# Binding an AraC Effector-Binding Domain, Swap by Swap

How does a small protein grip a surface where oily and charged groups sit side by side? This site, on an AraC effector-binding domain-containing protein from Pseudonocardiaceae, mixes tyrosine rings, prolines and exposed backbone with acidic and basic side chains. Covering nonpolar surface is generally favorable, but any polar group that loses its water needs a new partner.

The target sequence, which may be one domain of the full protein: MTYAVELTELDSIDAAHLRRHTTTADIGECVGMGLDALYTFVSEAGTTPNGPPQAAYPGDFQPGEELDLDLYLPIPGGLPSQGDIDIVTLDGGPAARTSHHGPYDKIGAAYEAVYEWVRESGRQPAGAPRELYLCGPESTPDPADYVTDVVLPLRNG

The starting design, an 87-residue minibinder: SSLADYFSALSADYDKDDGLLSIAARDPDGYLFPLFFAPVPSVEAVKNMTMEEIDEEMPDFSEDMKEAILELLRGMEGGKAILTLTN

A model of the two together, with the target as the first chain:
Amino acid sequence: MTYAVELTELDSIDAAHLRRHTTTADIGECVGMGLDALYTFVSEAGTTPNGPPQAAYPGDFQPGEELDLDLYLPIPGGLPSQGDIDIVTLDGGPAARTSHHGPYDKIGAAYEAVYEWVRESGRQPAGAPRELYLCGPESTPDPADYVTDVVLPLRNG
Amino acid sequence: SSLADYFSALSADYDKDDGLLSIAARDPDGYLFPLFFAPVPSVEAVKNMTMEEIDEEMPDFSEDMKEAILELLRGMEGGKAILTLTN
Repeated sequence: MTYAVELTELDSIDAAHLRRHTTTADIGECVGMGLDALYTFVSEAGTTPNGPPQAAYPGDFQPGEELDLDLYLPIPGGLPSQGDIDIVTLDGGPAARTSHHGPYDKIGAAYEAVYEWVRESGRQPAGAPRELYLCGPESTPDPADYVTDVVLPLRNG
Repeated sequence: SSLADYFSALSADYDKDDGLLSIAARDPDGYLFPLFFAPVPSVEAVKNMTMEEIDEEMPDFSEDMKEAILELLRGMEGGKAILTLTN
């Protein structure tokens, strides 16, 4: 698969946010359960998400089996925090972006393409890459039809 | 540009209970993210993975990345490996 990497401008968004601690073997289950919790929170708050769910891996490299996972569900503003779900703003700005079509376990090549493009462009990352789940299990039964964007925020420059 | 220009390290973990190989990368700012997952029957199979098997499982990675992954997996001890990428 060849990835078309593009410079784009992200909107600033409010999101419901959840942090989880997991292992590499359990990432998929952790994402699924965490997003279910975020969707339940938004539904019980009487509103609907206004963008695709997102994930990021905020931690430093951890030896062994453990890593942190940030999950985001975009929302209209004005919701209060509840339990371990808080409301955050994801800043807008320039980003490198590409679309990955297919199963999640094959997404690494999209990350490589984004990072190579950014390096060759002379631009600098401004934060962690994020995965935006545009089409997943909630939309299709076939993992070959999944669409996940990899987004790397960039410094202005 | 070399792989070290945009990744600072690669890591691998083999979970023998689930038979799952996981590979992750770290960017220059220290953010870690997963690159690849595959079922593999044993840690010995991971350490002995051939470039042909890497090409089959990971066809869309660059040749430099595939070579780095091979070096990473050859160094696995106790089901874990890290390869620091420099220069």

Every structure and binding effect described here is computed, not measured. The starting design is the first running best, and each variant is built on the running best of the moment.

## 1. Arg26

The variant with lysine in place of Arg26 shows poorer predicted binding. On the binder's second strand, arginine forms a salt bridge with target Asp60, and lysine keeps it. Small contacts shift elsewhere, with some gained at target Pro63 and one lost at target Pro58, but they do not clearly explain the decline. Arg26 stays.

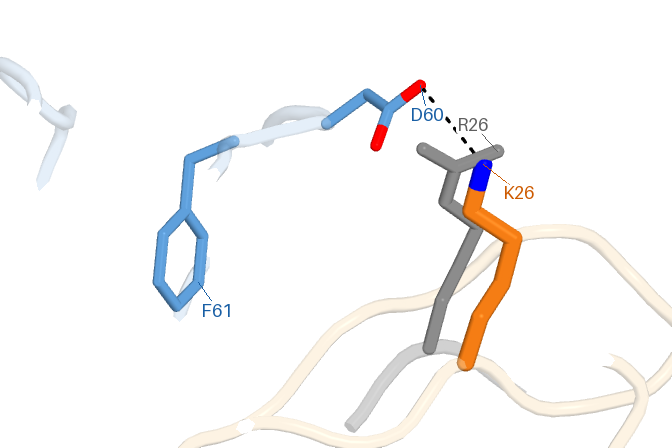
Lysine in place of Arg26 near target Asp60 and Phe61, with the old side chain gray, the new one orange and target residues blue. Only one of the repeated predictions is pictured each time, with dashes for its possible hydrogen bonds; some don't hold up in repeat predictions, and the text doesn't count them.

## 2. Tyr31 and Phe33

The predicted affinity conferred by valine in place of Tyr31 and tyrosine in place of Phe33 trails that of the running best. Both sit on the binder's third strand. Tyr31 lies against target Pro58, Gly127 and Ala128, whereas the shorter valine only grazes Ala128. Phe33 nestles among target Tyr57, Tyr111, Tyr115 and Pro129, and tyrosine retains just Tyr111 and Tyr115. Either loss could matter, and neither swap is kept.

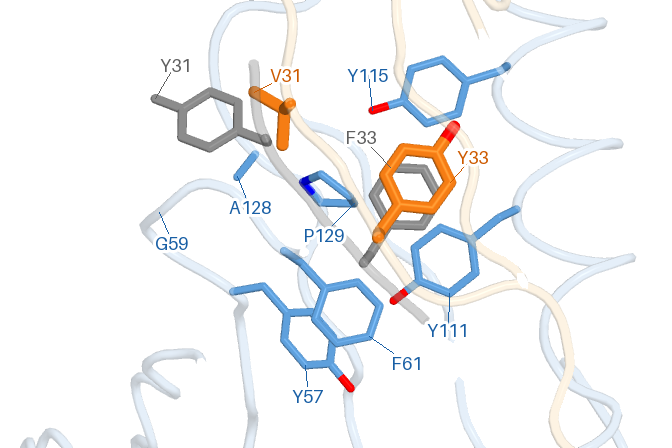
Valine in place of Tyr31 and tyrosine in place of Phe33, with target Tyr57, Tyr111, Tyr115 and Ala128.

## 3. Tyr31 and Ser62

With phenylalanine in place of Tyr31 and glutamate in place of Ser62, predicted binding suffers badly. The new ring still meets target Gly127 and Ala128 but loses Pro58. Ser62, in a binder loop, hydrogen bonds to target Glu112 through both backbone and side chain. Glutamate keeps only the backbone bond and brings negative charge near target Glu116. Repulsion is a plausible cause, though the swaps are not tested separately. Both are dropped.

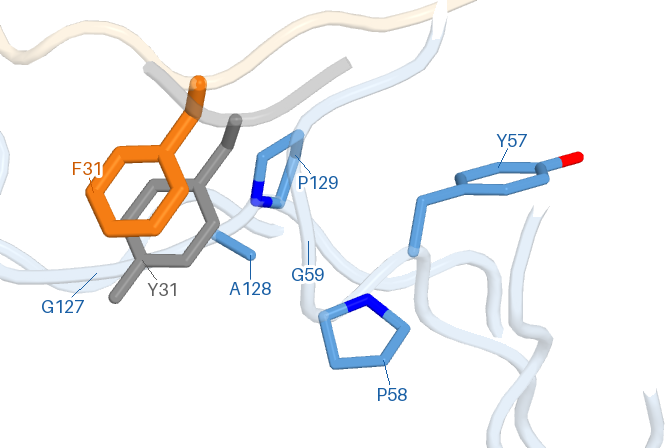
Phenylalanine in place of Tyr31, with target Pro58, Gly127 and Ala128.

## 4. Ser22 and Phe33

With isoleucine in place of Ser22 and glutamate in place of Phe33, the modelled interaction loses much of its strength against the running best. Isoleucine, on the second strand, touches target Thr24 but cannot make serine's hydrogen bond to it. Glutamate loses target Tyr57 and puts a carboxylate among the remaining rings, where shedding water is probably costly. The pair is discarded.

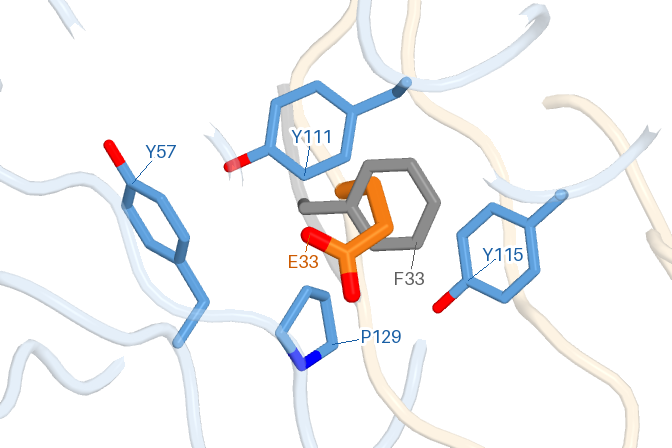
Glutamate in place of Phe33, with target Tyr57, Tyr111, Tyr115 and Pro129.

## 5. Asp13 and Phe36

The variant with phenylalanine in place of Asp13 and aspartate in place of Phe36 shows better predicted binding. Neither original residue does more than brush the target. Now Phe13, on the first strand, rests against target Gly64, while Asp36, on the third, forms a salt bridge with target Lys106. A carboxylate seems a natural partner for that lysine, but this design alone cannot divide the credit. Both swaps enter the running best.

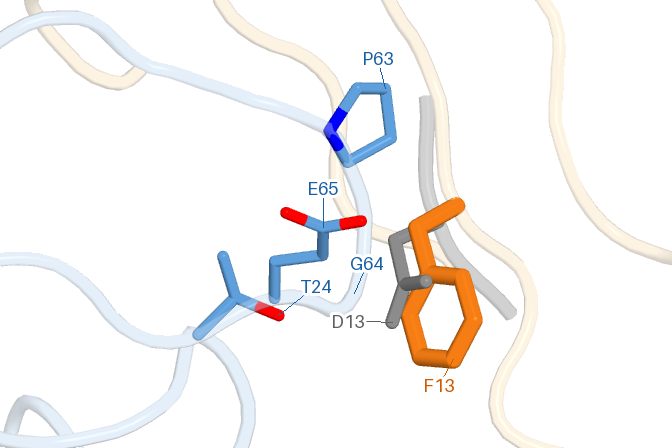
Phenylalanine in place of Asp13, with target Thr24, Pro63, Gly64 and Glu65.

## 6. Asp18 and Ser22

The computed affinity conferred by lysine in place of Asp18 and threonine in place of Ser22 exceeds that of the running best. Asp18, in a binder loop, hardly reaches target Ala25. Lysine hydrogen bonds to that residue's backbone and forms a salt bridge with target Asp26. Threonine preserves serine's contact with target Thr24. The charge reversal is the more visible change, although its effect is not isolated. Both swaps are carried forward.

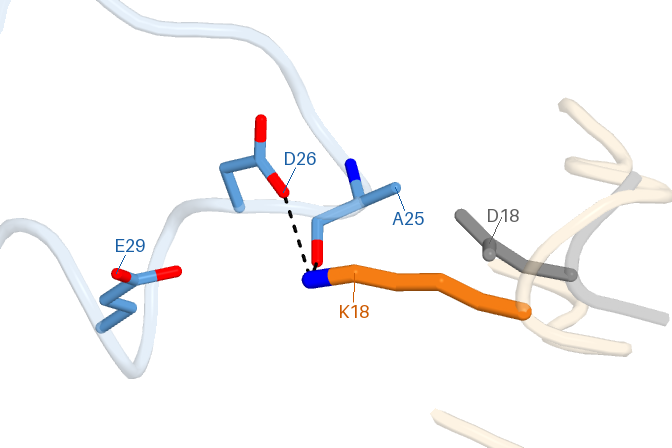
Lysine in place of Asp18, with target Ala25, Asp26 and Glu29.

## 7. Met65

With glutamine in place of Met65, modelled binding suffers greatly. Methionine, on the binder's fourth helix, leans against target Glu112. Glutamine keeps that contact and adds a hydrogen bond. Elsewhere, however, binder Phe7 parts from target Glu112, and binder Phe33 from target Tyr57 and Pro129. Methionine may support the surrounding nonpolar packing in a way that a polar amide cannot, so an extra hydrogen bond is no guarantee of progress. Met65 stays.

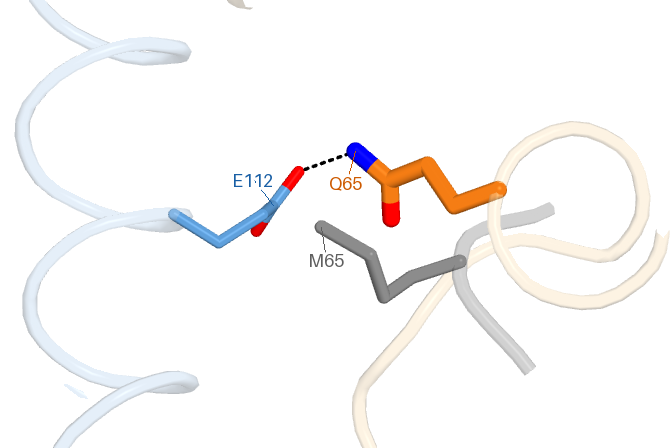
Glutamine in place of Met65, with target Glu112.

## 8. Phe13

With aspartate in place of Phe13, the predicted interaction keeps about the strength of the running best. In that design the ring lies against target Thr24 and Glu65. Aspartate gives up those contacts and sits near the like charge of Glu65, at little apparent cost. Because this reverses half of design 5, it suggests that Asp36 supplies more of that gain. The running best retains Phe13.

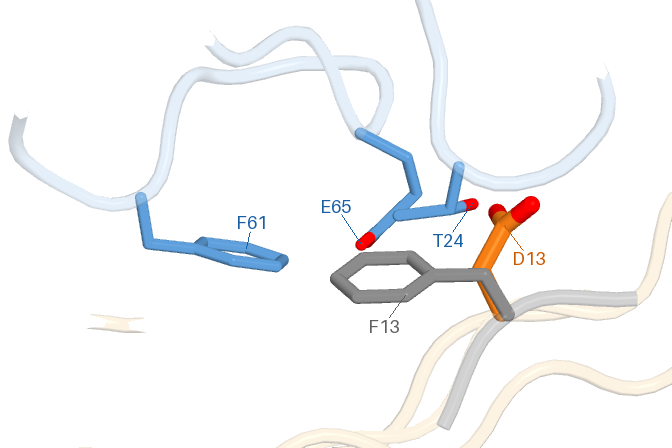
Aspartate in place of Phe13, with target Thr24, Phe61 and Glu65.

## 9. Asp27 and Phe33

The variant with methionine in place of Asp27 and tyrosine in place of Phe33 shows far poorer predicted binding. Asp27, on the second strand, hydrogen bonds to target Tyr115, and methionine keeps the contact without the bond. Tyrosine at binder position 33 again loses target Tyr57. Both swaps disturb the same aromatic patch, so either may contribute. Neither is kept.

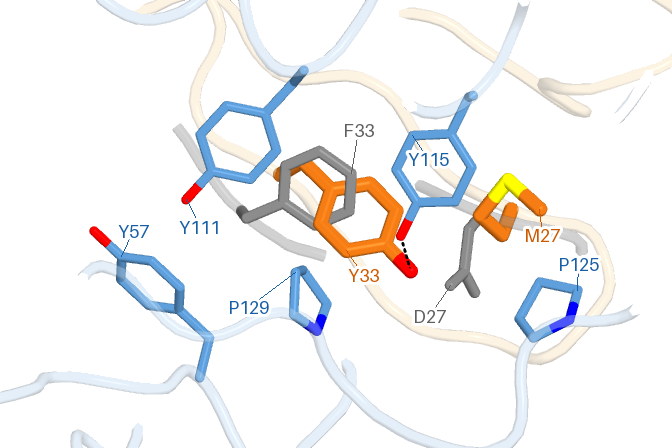
Methionine in place of Asp27 and tyrosine in place of Phe33, with target Tyr57, Tyr111, Tyr115 and Pro129.

## 10. Pro34 and Leu35

The expected affinity with leucine in place of Pro34 and methionine in place of Leu35 trails that of the running best. These third-strand contacts change little. Leu34 meets target Ile27 and Tyr57 as proline does, and Met35 keeps the backbone hydrogen bond to target Gly108 while losing touch with target Tyr111. Greater flexibility may be a cost, but the contacts offer only a thin explanation. Both swaps are set aside.

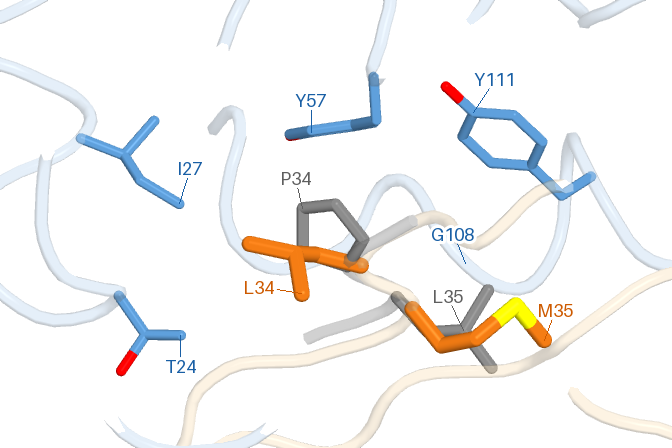
Leucine in place of Pro34 and methionine in place of Leu35, with target Ile27, Tyr57, Gly108 and Tyr111.

## 11. Phe33

With tyrosine in place of Phe33 as the only swap, predicted binding suffers severely. The ring stays against target Tyr111 and Tyr115 but loses Tyr57 and Pro129, and binder Leu35 comes away from target Tyr111. Tyrosine adds only a hydroxyl, so this pocket probably lacks either the room or a partner for it. The same swap may well contribute to the declines in designs 2 and 9. Phe33 stays.

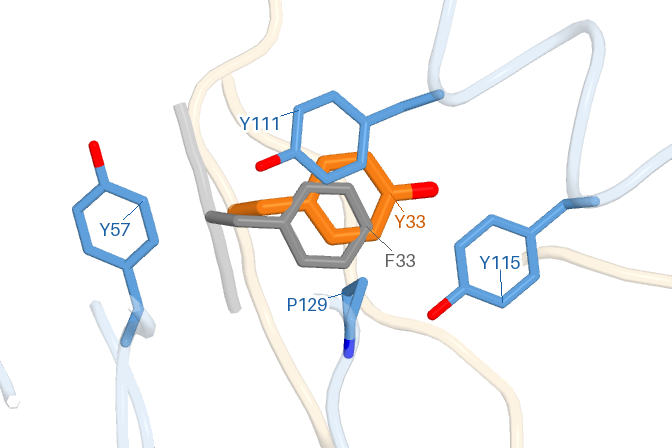
Tyrosine in place of Phe33, with target Tyr57, Tyr111, Tyr115 and Pro129.

## 12. Pro34 and Phe37

With tyrosine in place of Pro34 and asparagine in place of Phe37, the computed interaction loses strength against the running best. Both original residues touch target Ile27, and neither replacement does. Tyr34 still meets target Tyr57, while Asn37 only skims target Asp105, which the phenylalanine lies against. Uncovering the oily isoleucine is a likely cost. The running best is unchanged.

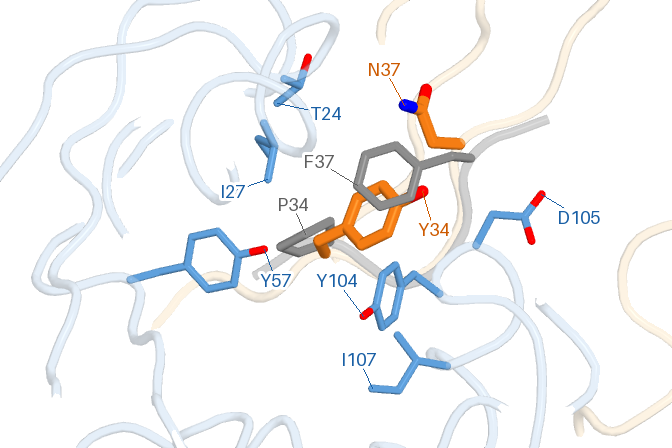
Tyrosine in place of Pro34 and asparagine in place of Phe37, with target Ile27, Tyr57 and Asp105.

## 13. Phe7 and Phe33

The variant with lysine in place of Phe7 and leucine in place of Phe33 shows far poorer predicted binding. In the running best, Phe7 reaches from a loop to target Glu112 and Tyr115, and Phe33 fills the neighboring pocket. The variant cannot be placed reliably on the target, so its contacts are unknown. Removing both rings from around target Tyr115 may take away an anchor. Neither swap is retained.

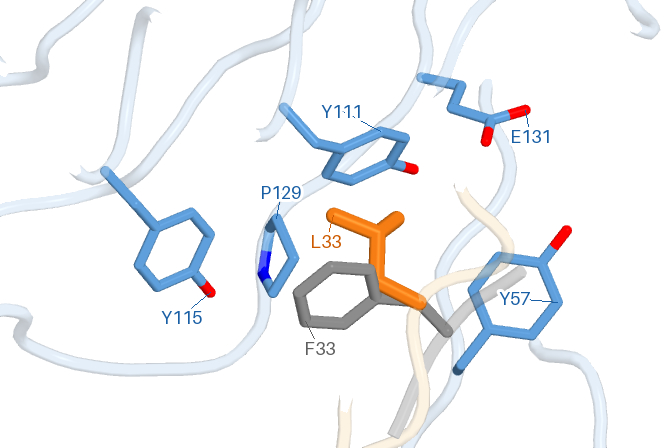
Leucine in place of Phe33, with the variant overlaid on the earlier design's pose beside target Tyr57, Tyr111, Tyr115 and Pro129.

## 14. Phe37

The predicted affinity conferred by lysine in place of Phe37 trails that of the running best. Phenylalanine spans target Ile27 and Asp105. Lysine touches the aspartate without forming a salt bridge, and it loses the isoleucine. Together with design 12, this suggests that the position is better used to cover nonpolar surface, even with an acid nearby. Phe37 stays.

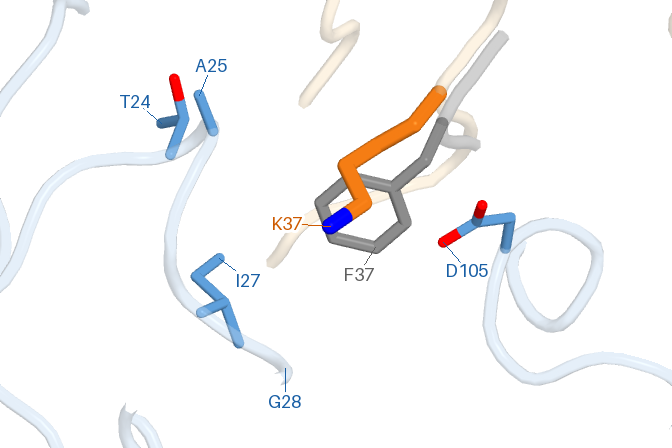
Lysine in place of Phe37, with target Thr24, Ile27 and Asp105.

## 15. Asp5 and Phe61

With glutamine in place of both Asp5 and Phe61 of the binder, computed binding suffers heavily. On the first helix, Gln5 keeps aspartate's contact with target Arg119 and adds a hydrogen bond. The binder's loop residue Phe61 covers target Gly108, Ala109 and Glu112, but glutamine reaches only Ala109. Glycine and alanine leave a flat helix face that should suit a broad ring, making this the likelier culprit, though it is not isolated. Both swaps are dropped.

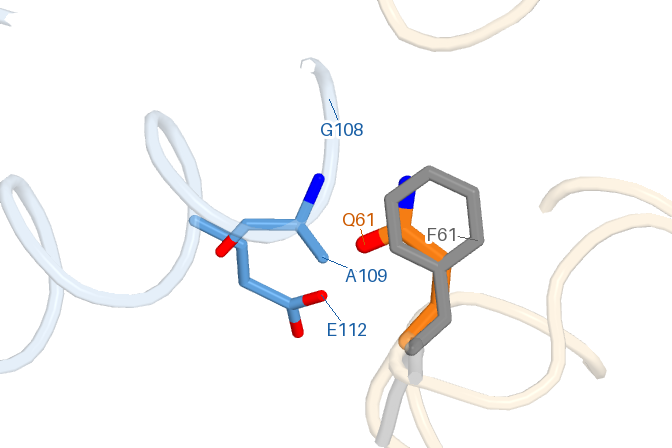
Glutamine in place of binder Phe61, with target Gly108, Ala109 and Glu112.

## 16. Asp5 and Asp36

With glutamate in place of Asp5 and tyrosine in place of Asp36, the modelled interaction roughly keeps the strength of the running best. The longer Glu5 turns a simple contact with target Arg119 into a salt bridge. Tyr36 forfeits the bridge to target Lys106 and makes only glancing contact. The gain and loss may cancel, or both may be small. Asp5 and Asp36 stay.

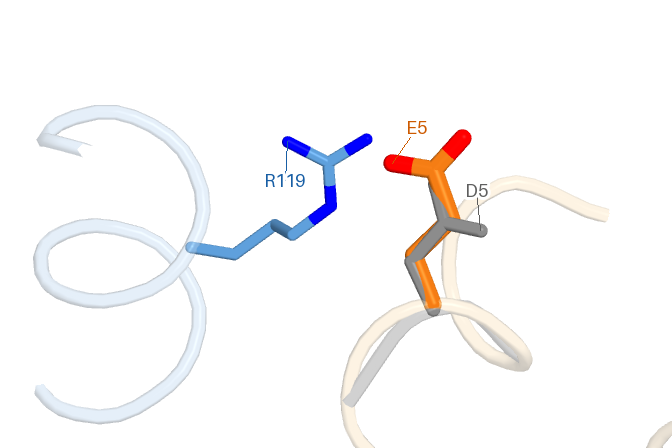
Glutamate in place of Asp5, with target Arg119.

## 17. Leu32

The variant with serine in place of Leu32 shows better predicted binding. Leucine, on the third strand, simply rests against target Phe61. Serine keeps that contact and hydrogen bonds to target Asp60 and to the backbone of target Phe61, while its own backbone pairs with that of target Gly59. Binder Thr22 and Ala24 also gain contact with target Pro63. The small polar side chain probably lets this target loop settle closer. Ser32 is kept.

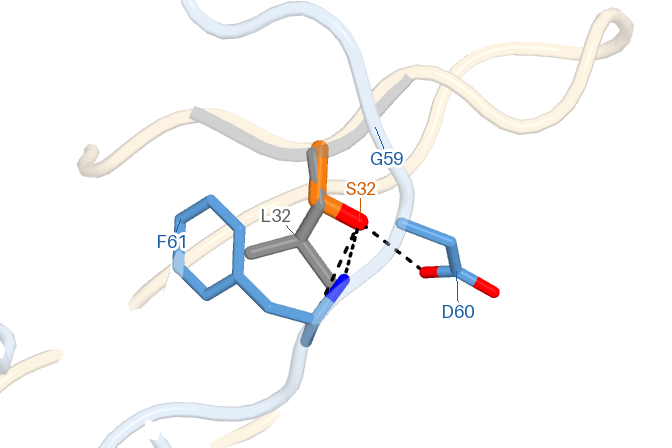
Serine in place of Leu32, with target Gly59, Asp60 and Phe61.

## What this target wants

Design 17 is the overall best, with far better predicted binding than the start and a confidently modelled interface. It carries Phe13, Lys18, Thr22, Ser32 and Asp36.

Its sequence: SSLADYFSALSAFYDKDKGLLTIAARDPDGYSFPLDFAPVPSVEAVKNMTMEEIDEEMPDFSEDMKEAILELLRGMEGGKAILTLTN

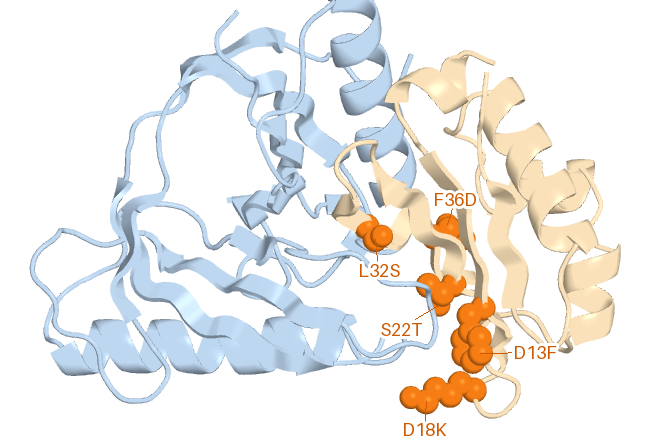
The whole final complex, with the target pale blue, the binder pale orange and side chains that differ from the start as orange spheres.

The predictions favor a nonpolar center built on the binder's third strand. The clearest preference is for phenylalanine at position 33, among the target's tyrosines, where even an added hydroxyl is costly. Phe37 is favored over lysine, and Met65 over glutamine. Paired swaps give less direct support for keeping rings at binder positions 7, 31 and 61, along with Pro34, Leu35 and the hydrogen bonds of Asp27 and Ser62.

Around that center, the predictions favor well-matched polar groups: serine at 32 for the target loop from Gly59 to Phe61, and arginine at 26 for target Asp60. Lysine at 18 and aspartate at 36 probably help by pairing with target Asp26 and Lys106, respectively, while position 13 tolerates either a ring or an acid. The changes to avoid, by these predictions, are putting polar groups in the aromatic pocket, trading nonpolar packing for a lone hydrogen bond and, more tentatively, adding negative charge beside target Glu112 and Glu116.